# Shaping a minibinder against an IS1 family transposase

The target was an IS1 family transposase from Gammaproteobacteria, possibly a single domain of it: MKQIELWPDFVALRLTGISLIKIKNILGMSMHAITNREKALQKMVKDLFPDLAEWWLPHHQWQDRRLTSQVEKEKQVFMSFLDTLLYQETLDCPTCGNVMKRLEASKHRPYFVCHRCKTSKNLLSNTELFRLDHVDLWHAYTNYLIKGESNLTIQDMLKISHICALNWRKRFIKQMTSMGLDELVFWINWQWGRRQGSIKGAEISKSRKNDQES

The starting binder had 93 residues: MSPEDRQNDLLLKFVGLIPHWLDKVVKESKKKGITFNEDEEWKIKFFVYKSIQKALEETMKENPELNDLEVIIEVIFAVNKAVAELIEEILSR

Folding the sequences together gives this model.
Amino acid sequence: MKQIELWPDFVALRLTGISLIKIKNILGMSMHAITNREKALQKMVKDLFPDLAEWWLPHHQWQDRRLTSQVEKEKQVFMSFLDTLLYQETLDCPTCGNVMKRLEASKHRPYFVCHRCKTSKNLLSNTELFRLDHVDLWHAYTNYLIKGESNLTIQDMLKISHICALNWRKRFIKQMTSMGLDELVFWINWQWGRRQGSIKGAEISKSRKNDQES
Amino acid sequence: MSPEDRQNDLLLKFVGLIPHWLDKVVKESKKKGITFNEDEEWKIKFFVYKSIQKALEETMKENPELNDLEVIIEVIFAVNKAVAELIEEILSR
């Protein structure tokens, strides 16, 4: 019963190229159970999807790519949005019409306070990035996302927590999607797939190397 | 996990299969002398990506009781159909 519930996770992990030994450890399965599932998966894929089975059994390498013209356009749209959040210095007060100035303009939030009536506004209020902090880091963060850098690298380079990096990824993708930047979102997800493909190749090479070196 | 999070998690897992469908389109088109540059191949990959996203959304909305394996199988069938239709369209030029 518990092992049946693990079938979808096994298939998803295996199709993305994770080694059988790693899947065994992730899912807490016996080696016998993993081997039987691999045999059943290969038979099922061969019976149902012969073209996929033919492609899947050989190694398939991912390649780094330059940005396409459309992804470049969409990147520029998103960067212009970030420029507004980062560089806008004034805002008209909705209460009294006086000019509001950015409170901590260079570092953390696009937060504005009216000197006259003490009204405050955050430019993020109607965005998917609401209540996120450190707007000054978001150009660099976006560039790391587009480049396909790992969350660990981003955490180290930007000095943000693990939870922050995970939350930002989810929220930035939502914001890009809400702006209709679907090819940029695909590029970012493709670069994550490229990294997972590199993990796949490394796992296969590591397994072969360990067998030979022991 | 929210339904949206589950859908996005499955979508990311399917990204690894996009090259399979790209290779199928390229191979079938080449039989008729049709080739693609890098930007055109990107558009084909994007088409496949959107087909996966649509198939995931539709399958999970219409069949919320399906487990992830059942969803994956249905999505592969749906994407195979979408790719076959794309190939037919390309070859009818």

The site was largely helical. The binder's second helix lay against the target's Phe186 and Trp190 and the acidic Asp182 and Glu183. Its first helix reached from target Lys170 across to Trp55, and its third met target Pro8 and Phe49.

All structures and effects on binding described here came from computational prediction, and none from laboratory measurement. Each mutant was made from the best binder so far, the working design, and compared with it.

## The aromatic centre and its surroundings

The first mutant changed aspartate 5 to arginine and phenylalanine 46 to glutamate, and it ranked far lower. No reliable pose emerged. Asp5 had formed a salt bridge with target Lys170, while Phe46 had rested against target Asp182, Glu183 and Phe186. Both mutations probably brought like charges together, though their effects could not be separated.

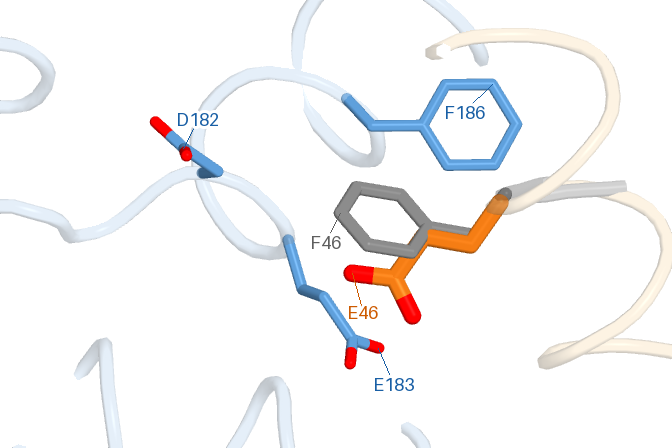
Phenylalanine 46 to glutamate beside target Asp182, Glu183 and Phe186, with the old side chain gray, the new one orange and target residues blue. The close-ups each come from a single predicted structure, whose polar contacts are dashed; only those that persist from model to model count as bonds in the text.

Lysine 43 to asparagine, phenylalanine 46 to tryptophan, asparagine 67 to tyrosine and isoleucine 76 to tryptophan were together strongly disfavored by the calculation. The binder could not be placed with confidence. Asparagine could not keep Lys43's salt bridge to target Glu183, and the larger rings may have crowded target Phe186, Pro8 and Phe49.

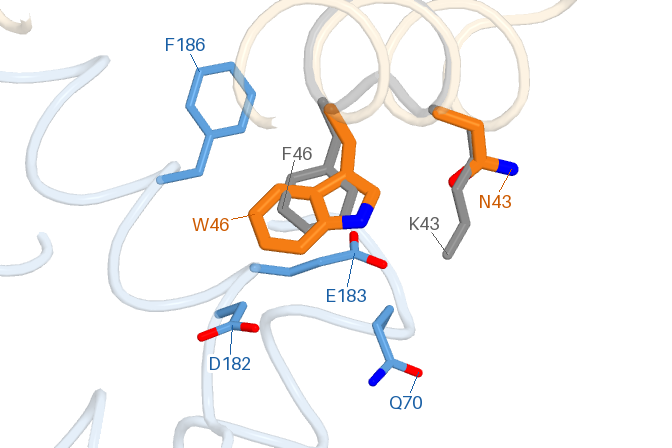
Phenylalanine 46 to tryptophan and lysine 43 to asparagine, near target Asp182, Glu183 and Phe186.

For proline 19 to leucine, the predicted effect was neutral, so proline stayed. In the first helix, Pro19 had touched target Trp55, Trp62 and Trp190. Leucine kept Trp190 and exchanged the others for target His60 and Arg194, apparently an even trade.

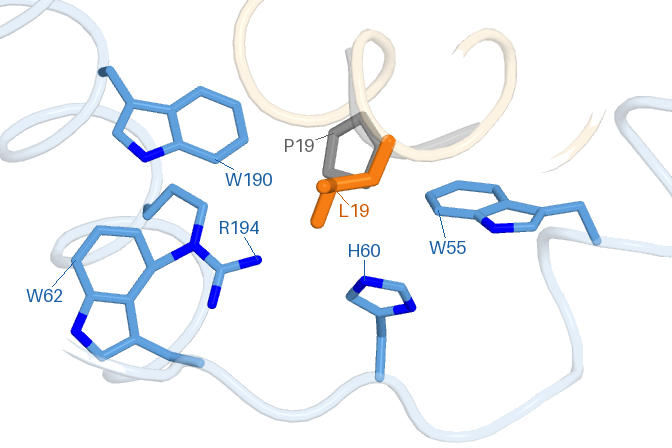
Proline 19 to leucine among target Trp55, His60, Trp62, Trp190 and Arg194.

Combining glutamate 4 to aspartate, lysine 13 to arginine, glutamate 38 to arginine and tyrosine 49 to arginine was computed to be highly unfavorable. The pose became uncertain. Glu38 had hydrogen-bonded to target Arg65 through a backbone contact, and Tyr49 had lain against target Phe186. A positive charge near that arginine, or the missing ring, could have contributed.

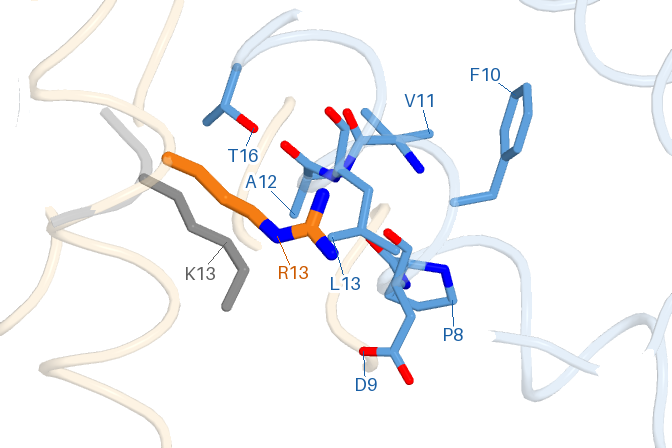
Lysine 13 to arginine near target Asp9, Ala12 and Thr16.

Glycine 16 to glutamine with leucine 91 to isoleucine ranked higher and became the working design. Gly16 had only grazed target Trp55 and Trp62, whereas glutamine reached target Thr16 and hydrogen-bonded to the backbone of Gly193. Binder Val15 and Pro19 gave up some packing. Position 91 made no lasting contact in either form, so the long, polar glutamine was the likelier contributor, although it was not tested alone.

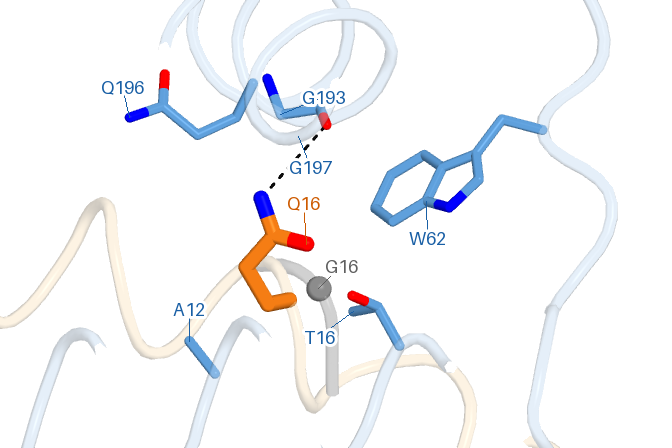
Glycine 16 to glutamine near target Thr16, Trp62 and Gly193.

The predicted effect of aspartate 5 to glutamate, isoleucine 18 to leucine, tyrosine 49 to leucine and phenylalanine 77 to tyrosine was strongly negative. No dependable complex appeared. Ile18 and Tyr49 had both leaned on target Phe186, and Phe77 on target Phe49. Even fairly conservative mutations may have spoiled this fit, and leucine lacked the hydroxyl for Tyr49's hydrogen bond to target Asn189.

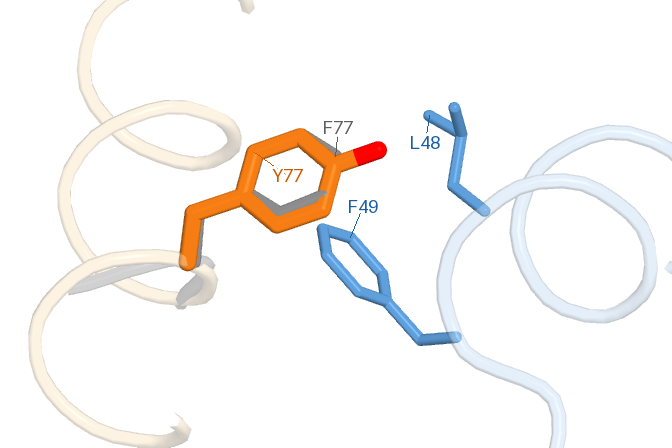
Phenylalanine 77 to tyrosine beside target Leu48 and Phe49.

## The charged rim and the third helix

A mutant carrying glutamate 4 to serine and isoleucine 72 to glutamine ranked lower. Serine gave up the salt bridge to target Lys174, and where Ile72 had met target Pro8, glutamine only brushed target Ile18. The pose also shifted, rearranging contacts along the first helix. Both original side chains may have helped hold the binder in register.

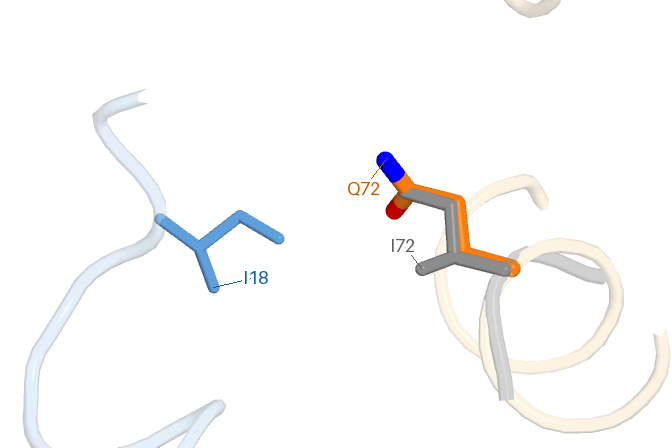
Isoleucine 72 to glutamine near target Ile18.

Lysine 45 to glutamate was favored by the calculation and carried forward. In the second helix, Lys45 had held a positive charge close to target Arg65. Glutamate formed a salt bridge there and still touched target Phe186, though no longer Trp190. Binder Glu38 lost its own bridge to that arginine, so the benefit plausibly owed much to relieving repulsion.

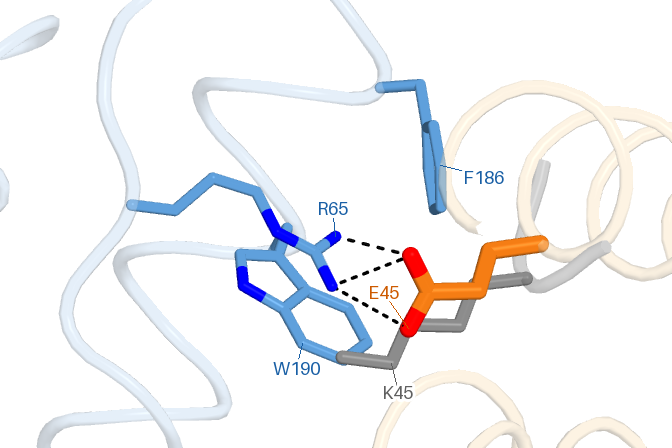
Lysine 45 to glutamate beside target Arg65, Phe186 and Trp190.

Isoleucine 18 to valine, glutamate 45 to glutamine, lysine 50 to tyrosine and leucine 69 to methionine together ranked far lower. The prediction settled on no clear pose. Neutral residues at 45 and 50 could not sustain the salt bridges to target Arg65 and Asp182. The other mutations may have disturbed packing at target Phe186, Pro8 and Val11.

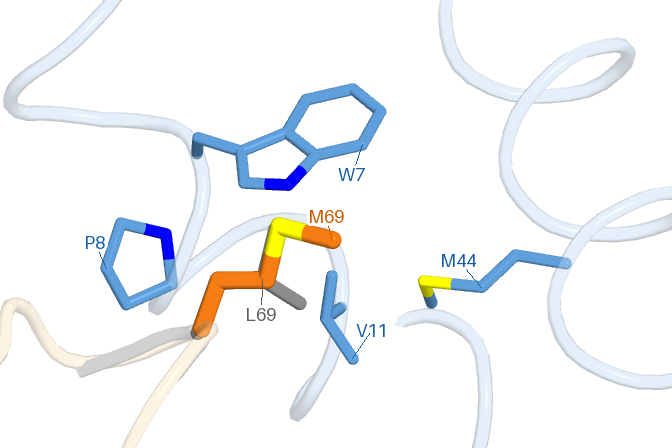
Leucine 69 to methionine among target Trp7, Pro8, Val11 and Met44.

Changing tryptophan 42 to lysine and phenylalanine 77 to lysine had a large negative predicted effect, leaving the binder's placement unresolved. Trp42 had nestled among target Arg65, Thr68, Val71, Phe186, Trp187 and Trp190 while hydrogen-bonding to Glu183. Phe77 had met target Phe49. Flexible, charged lysines were presumably poor substitutes for broad rings on these largely nonpolar surfaces.

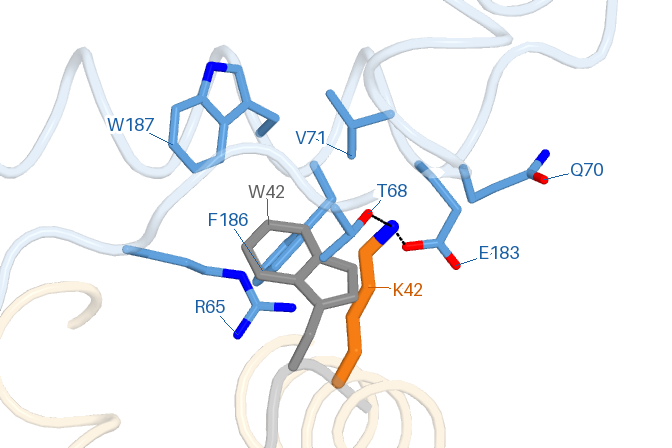
Tryptophan 42 to lysine among target Arg65, Thr68, Val71, Glu183, Phe186 and Trp187.

Aspartate 68 to lysine, in the third helix, was computed to be very unfavorable. Aspartate had sat near the like charge of target Asp9, and lysine formed a salt bridge with it while staying against target Pro8. These contacts did not explain the result, a reminder that an attractive charge pair guarantees little.

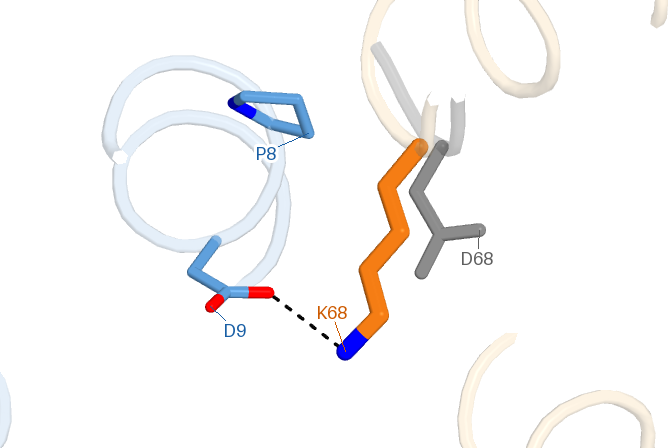
Aspartate 68 to lysine beside target Pro8 and Asp9.

## The faces of the first and second helices

Asparagine 8 to tyrosine, lysine 13 to phenylalanine, lysine 31 to glutamate and aspartate 39 to glutamate had a positive predicted effect, and all four entered the working design. Asn8 had lacked a stable partner, but tyrosine lay against target Ile173 and Asn189, hydrogen-bonding to the latter. Position 13 moved from target Ala12 to Leu15, a natural partner for a nonpolar ring.

Asp39 had scarcely reached target Thr68, whereas the longer glutamate rested on it and hydrogen-bonded to the backbone and side chain of target Ser69. Position 31 stayed out of steady contact, and binder Asp9 gained a salt bridge to target Lys200. The wider footprint probably helped, but no single mutation could take the credit.

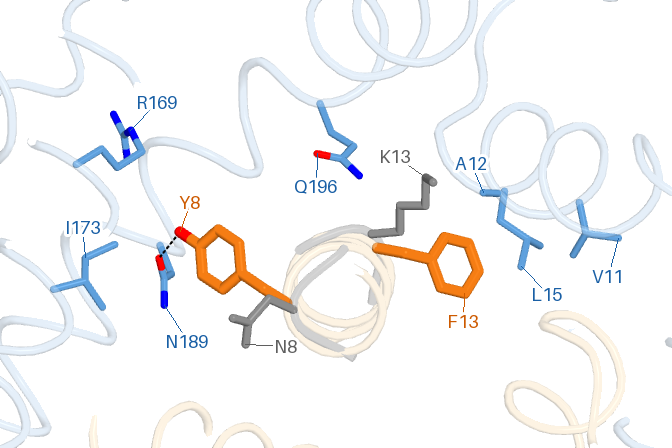
Lysine 13 to phenylalanine and asparagine 8 to tyrosine, near target Ala12, Leu15, Ile173 and Asn189.

Leucine 12 to valine ranked about the same and was not kept. Leucine had touched target Asn189 and Trp192, while the shorter valine held only Trp192. Binder Asp9 lost its salt bridge, but Tyr8 gained a hydrogen bond to target Arg169 and binder Asp68 met target Ile4, perhaps compensating.

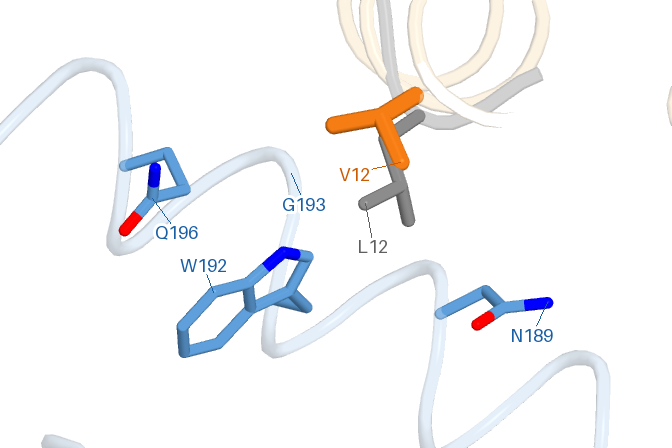
Leucine 12 to valine beside target Asn189 and Trp192.

The calculation strongly disfavored glutamine 16 to glutamate paired with tryptophan 42 to glutamine. Glu16 kept target Trp62 but lost Gly193. Gln42 stayed by target Arg65 and Thr68 and hydrogen-bonded to the backbone of Arg66, yet lost Val71, Glu183, Phe186 and Trp187. Vacating that pocket seemed a likely cost, although the new charge at position 16 may also have mattered.

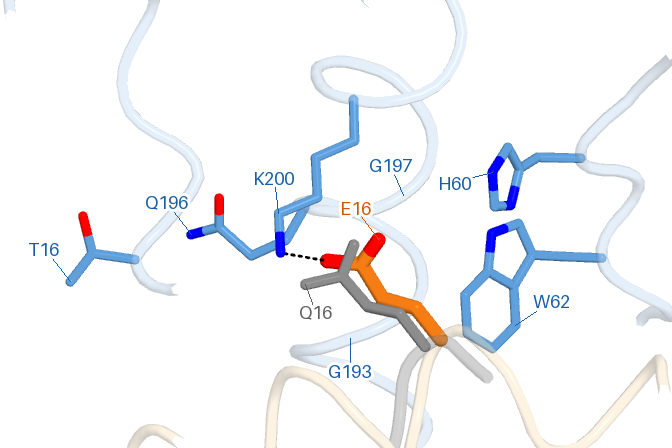
Glutamine 16 to glutamate near target Trp62, Gly193 and Lys200.

With leucine 12 to threonine and phenylalanine 13 to tyrosine, the predicted effect was negative. Threonine lost target Trp192 and only skimmed Asn189, while tyrosine sat on target Ala12 instead of Leu15. Binder Asp9 again lost its bridge. Since valine had been tolerated at 12, added polarity at either position was a better guess than reduced size alone.

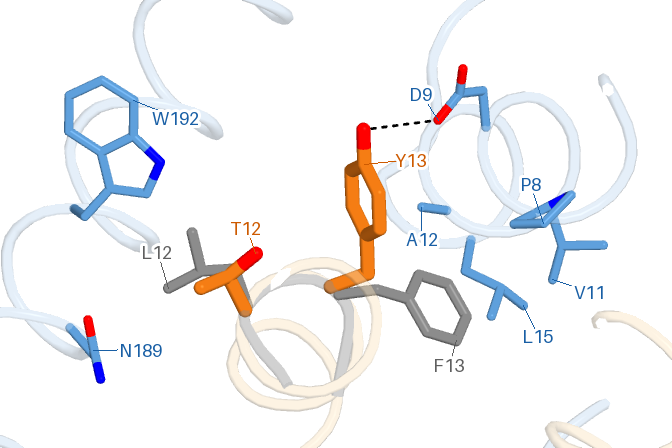
Phenylalanine 13 to tyrosine and leucine 12 to threonine, near target Ala12, Leu15, Asn189 and Trp192.

Valine 15 to threonine, tryptophan 42 to lysine, lysine 43 to glutamine and tyrosine 49 to phenylalanine ranked far lower together, without a trustworthy pose. The mutant lacked the Trp42 ring, the charge that had paired with target Glu183 and the hydroxyl that had reached target Asn189. It also put a polar group where Val15 had met target Trp190. Any of these could have contributed.

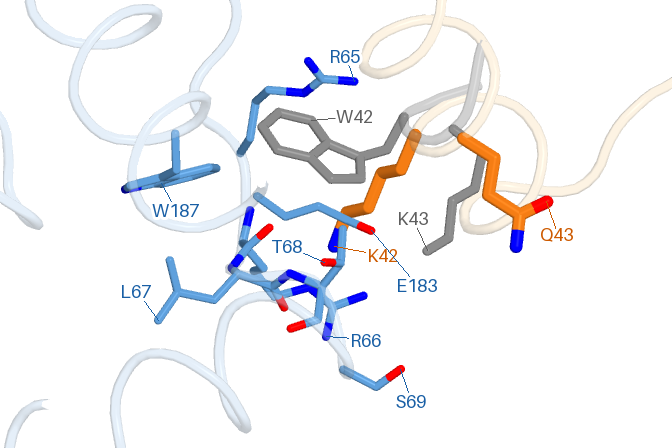
Tryptophan 42 to lysine and lysine 43 to glutamine, near target Arg65, Thr68, Glu183 and Trp187.

Tyrosine 49 to glutamine was computed to be highly unfavorable on its own, and no convincing complex remained. Tyrosine had both covered target Phe186 and hydrogen-bonded to target Asn189. Glutamine could offer hydrogen bonds too, which suggested that the ring's shape and reach mattered. Every other mutant that replaced Tyr49 had also ranked far lower.

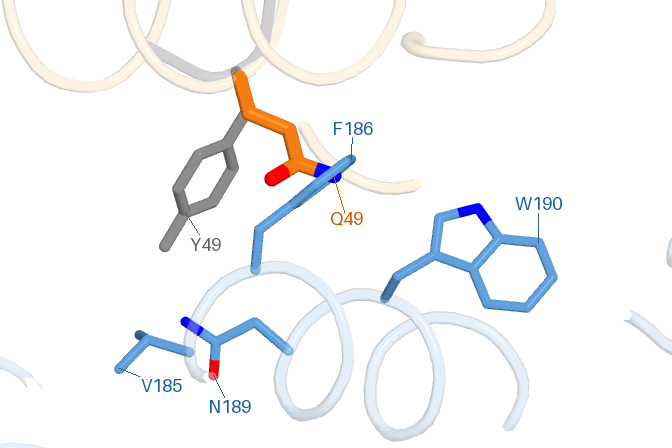
Tyrosine 49 to glutamine among target Val185, Phe186, Asn189 and Trp190.

## The whole interface

The best design, which ranked far higher than the start and had a confidently predicted interface, was this: MSPEDRQYDLLLFFVQLIPHWLDKVVKESKEKGITFNEEEEWKIEFFVYKSIQKALEETMKENPELNDLEVIIEVIFAVNKAVAELIEEIISR

It carried asparagine 8 to tyrosine, lysine 13 to phenylalanine, glycine 16 to glutamine, lysine 31 to glutamate, aspartate 39 to glutamate, lysine 45 to glutamate and leucine 91 to isoleucine.

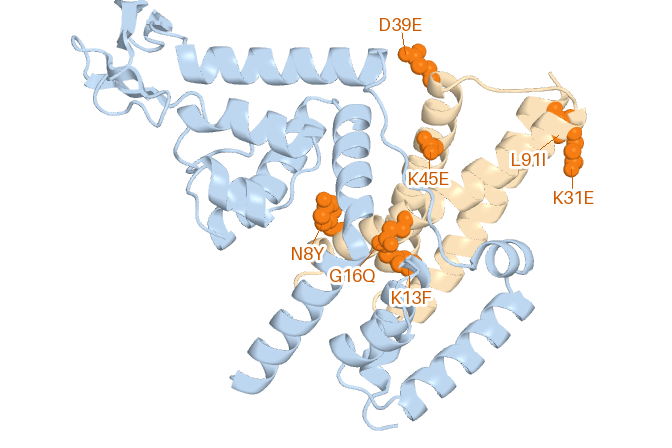
The final complex, with the target pale blue, the binder pale orange and side chains that differ from the start as orange spheres.

The predictions favored a binder with aromatic Trp42, Phe46 and Tyr49 gathered around target Phe186, although only Tyr49 was tested alone. Around that centre they favored an acid at 45 facing target Arg65 and, on less direct evidence, lysines at 43 and 50 facing target Glu183 and Asp182.

On the first helix, the favored design offered rings at 8 and 13, glutamine at 16 and a nonpolar residue at 12. Glutamate at 39 reached target Ser69, while nonpolar third-helix residues covered target Met44 and Phe49. Support for most of these came from combined mutations.

The calculations argued against trading the central rings for charged or polar side chains, adding polarity at nonpolar contacts, and placing lysine at 68. Overall, they favored an intact aromatic centre, with side chains around it long enough to reach the neighbouring target surface.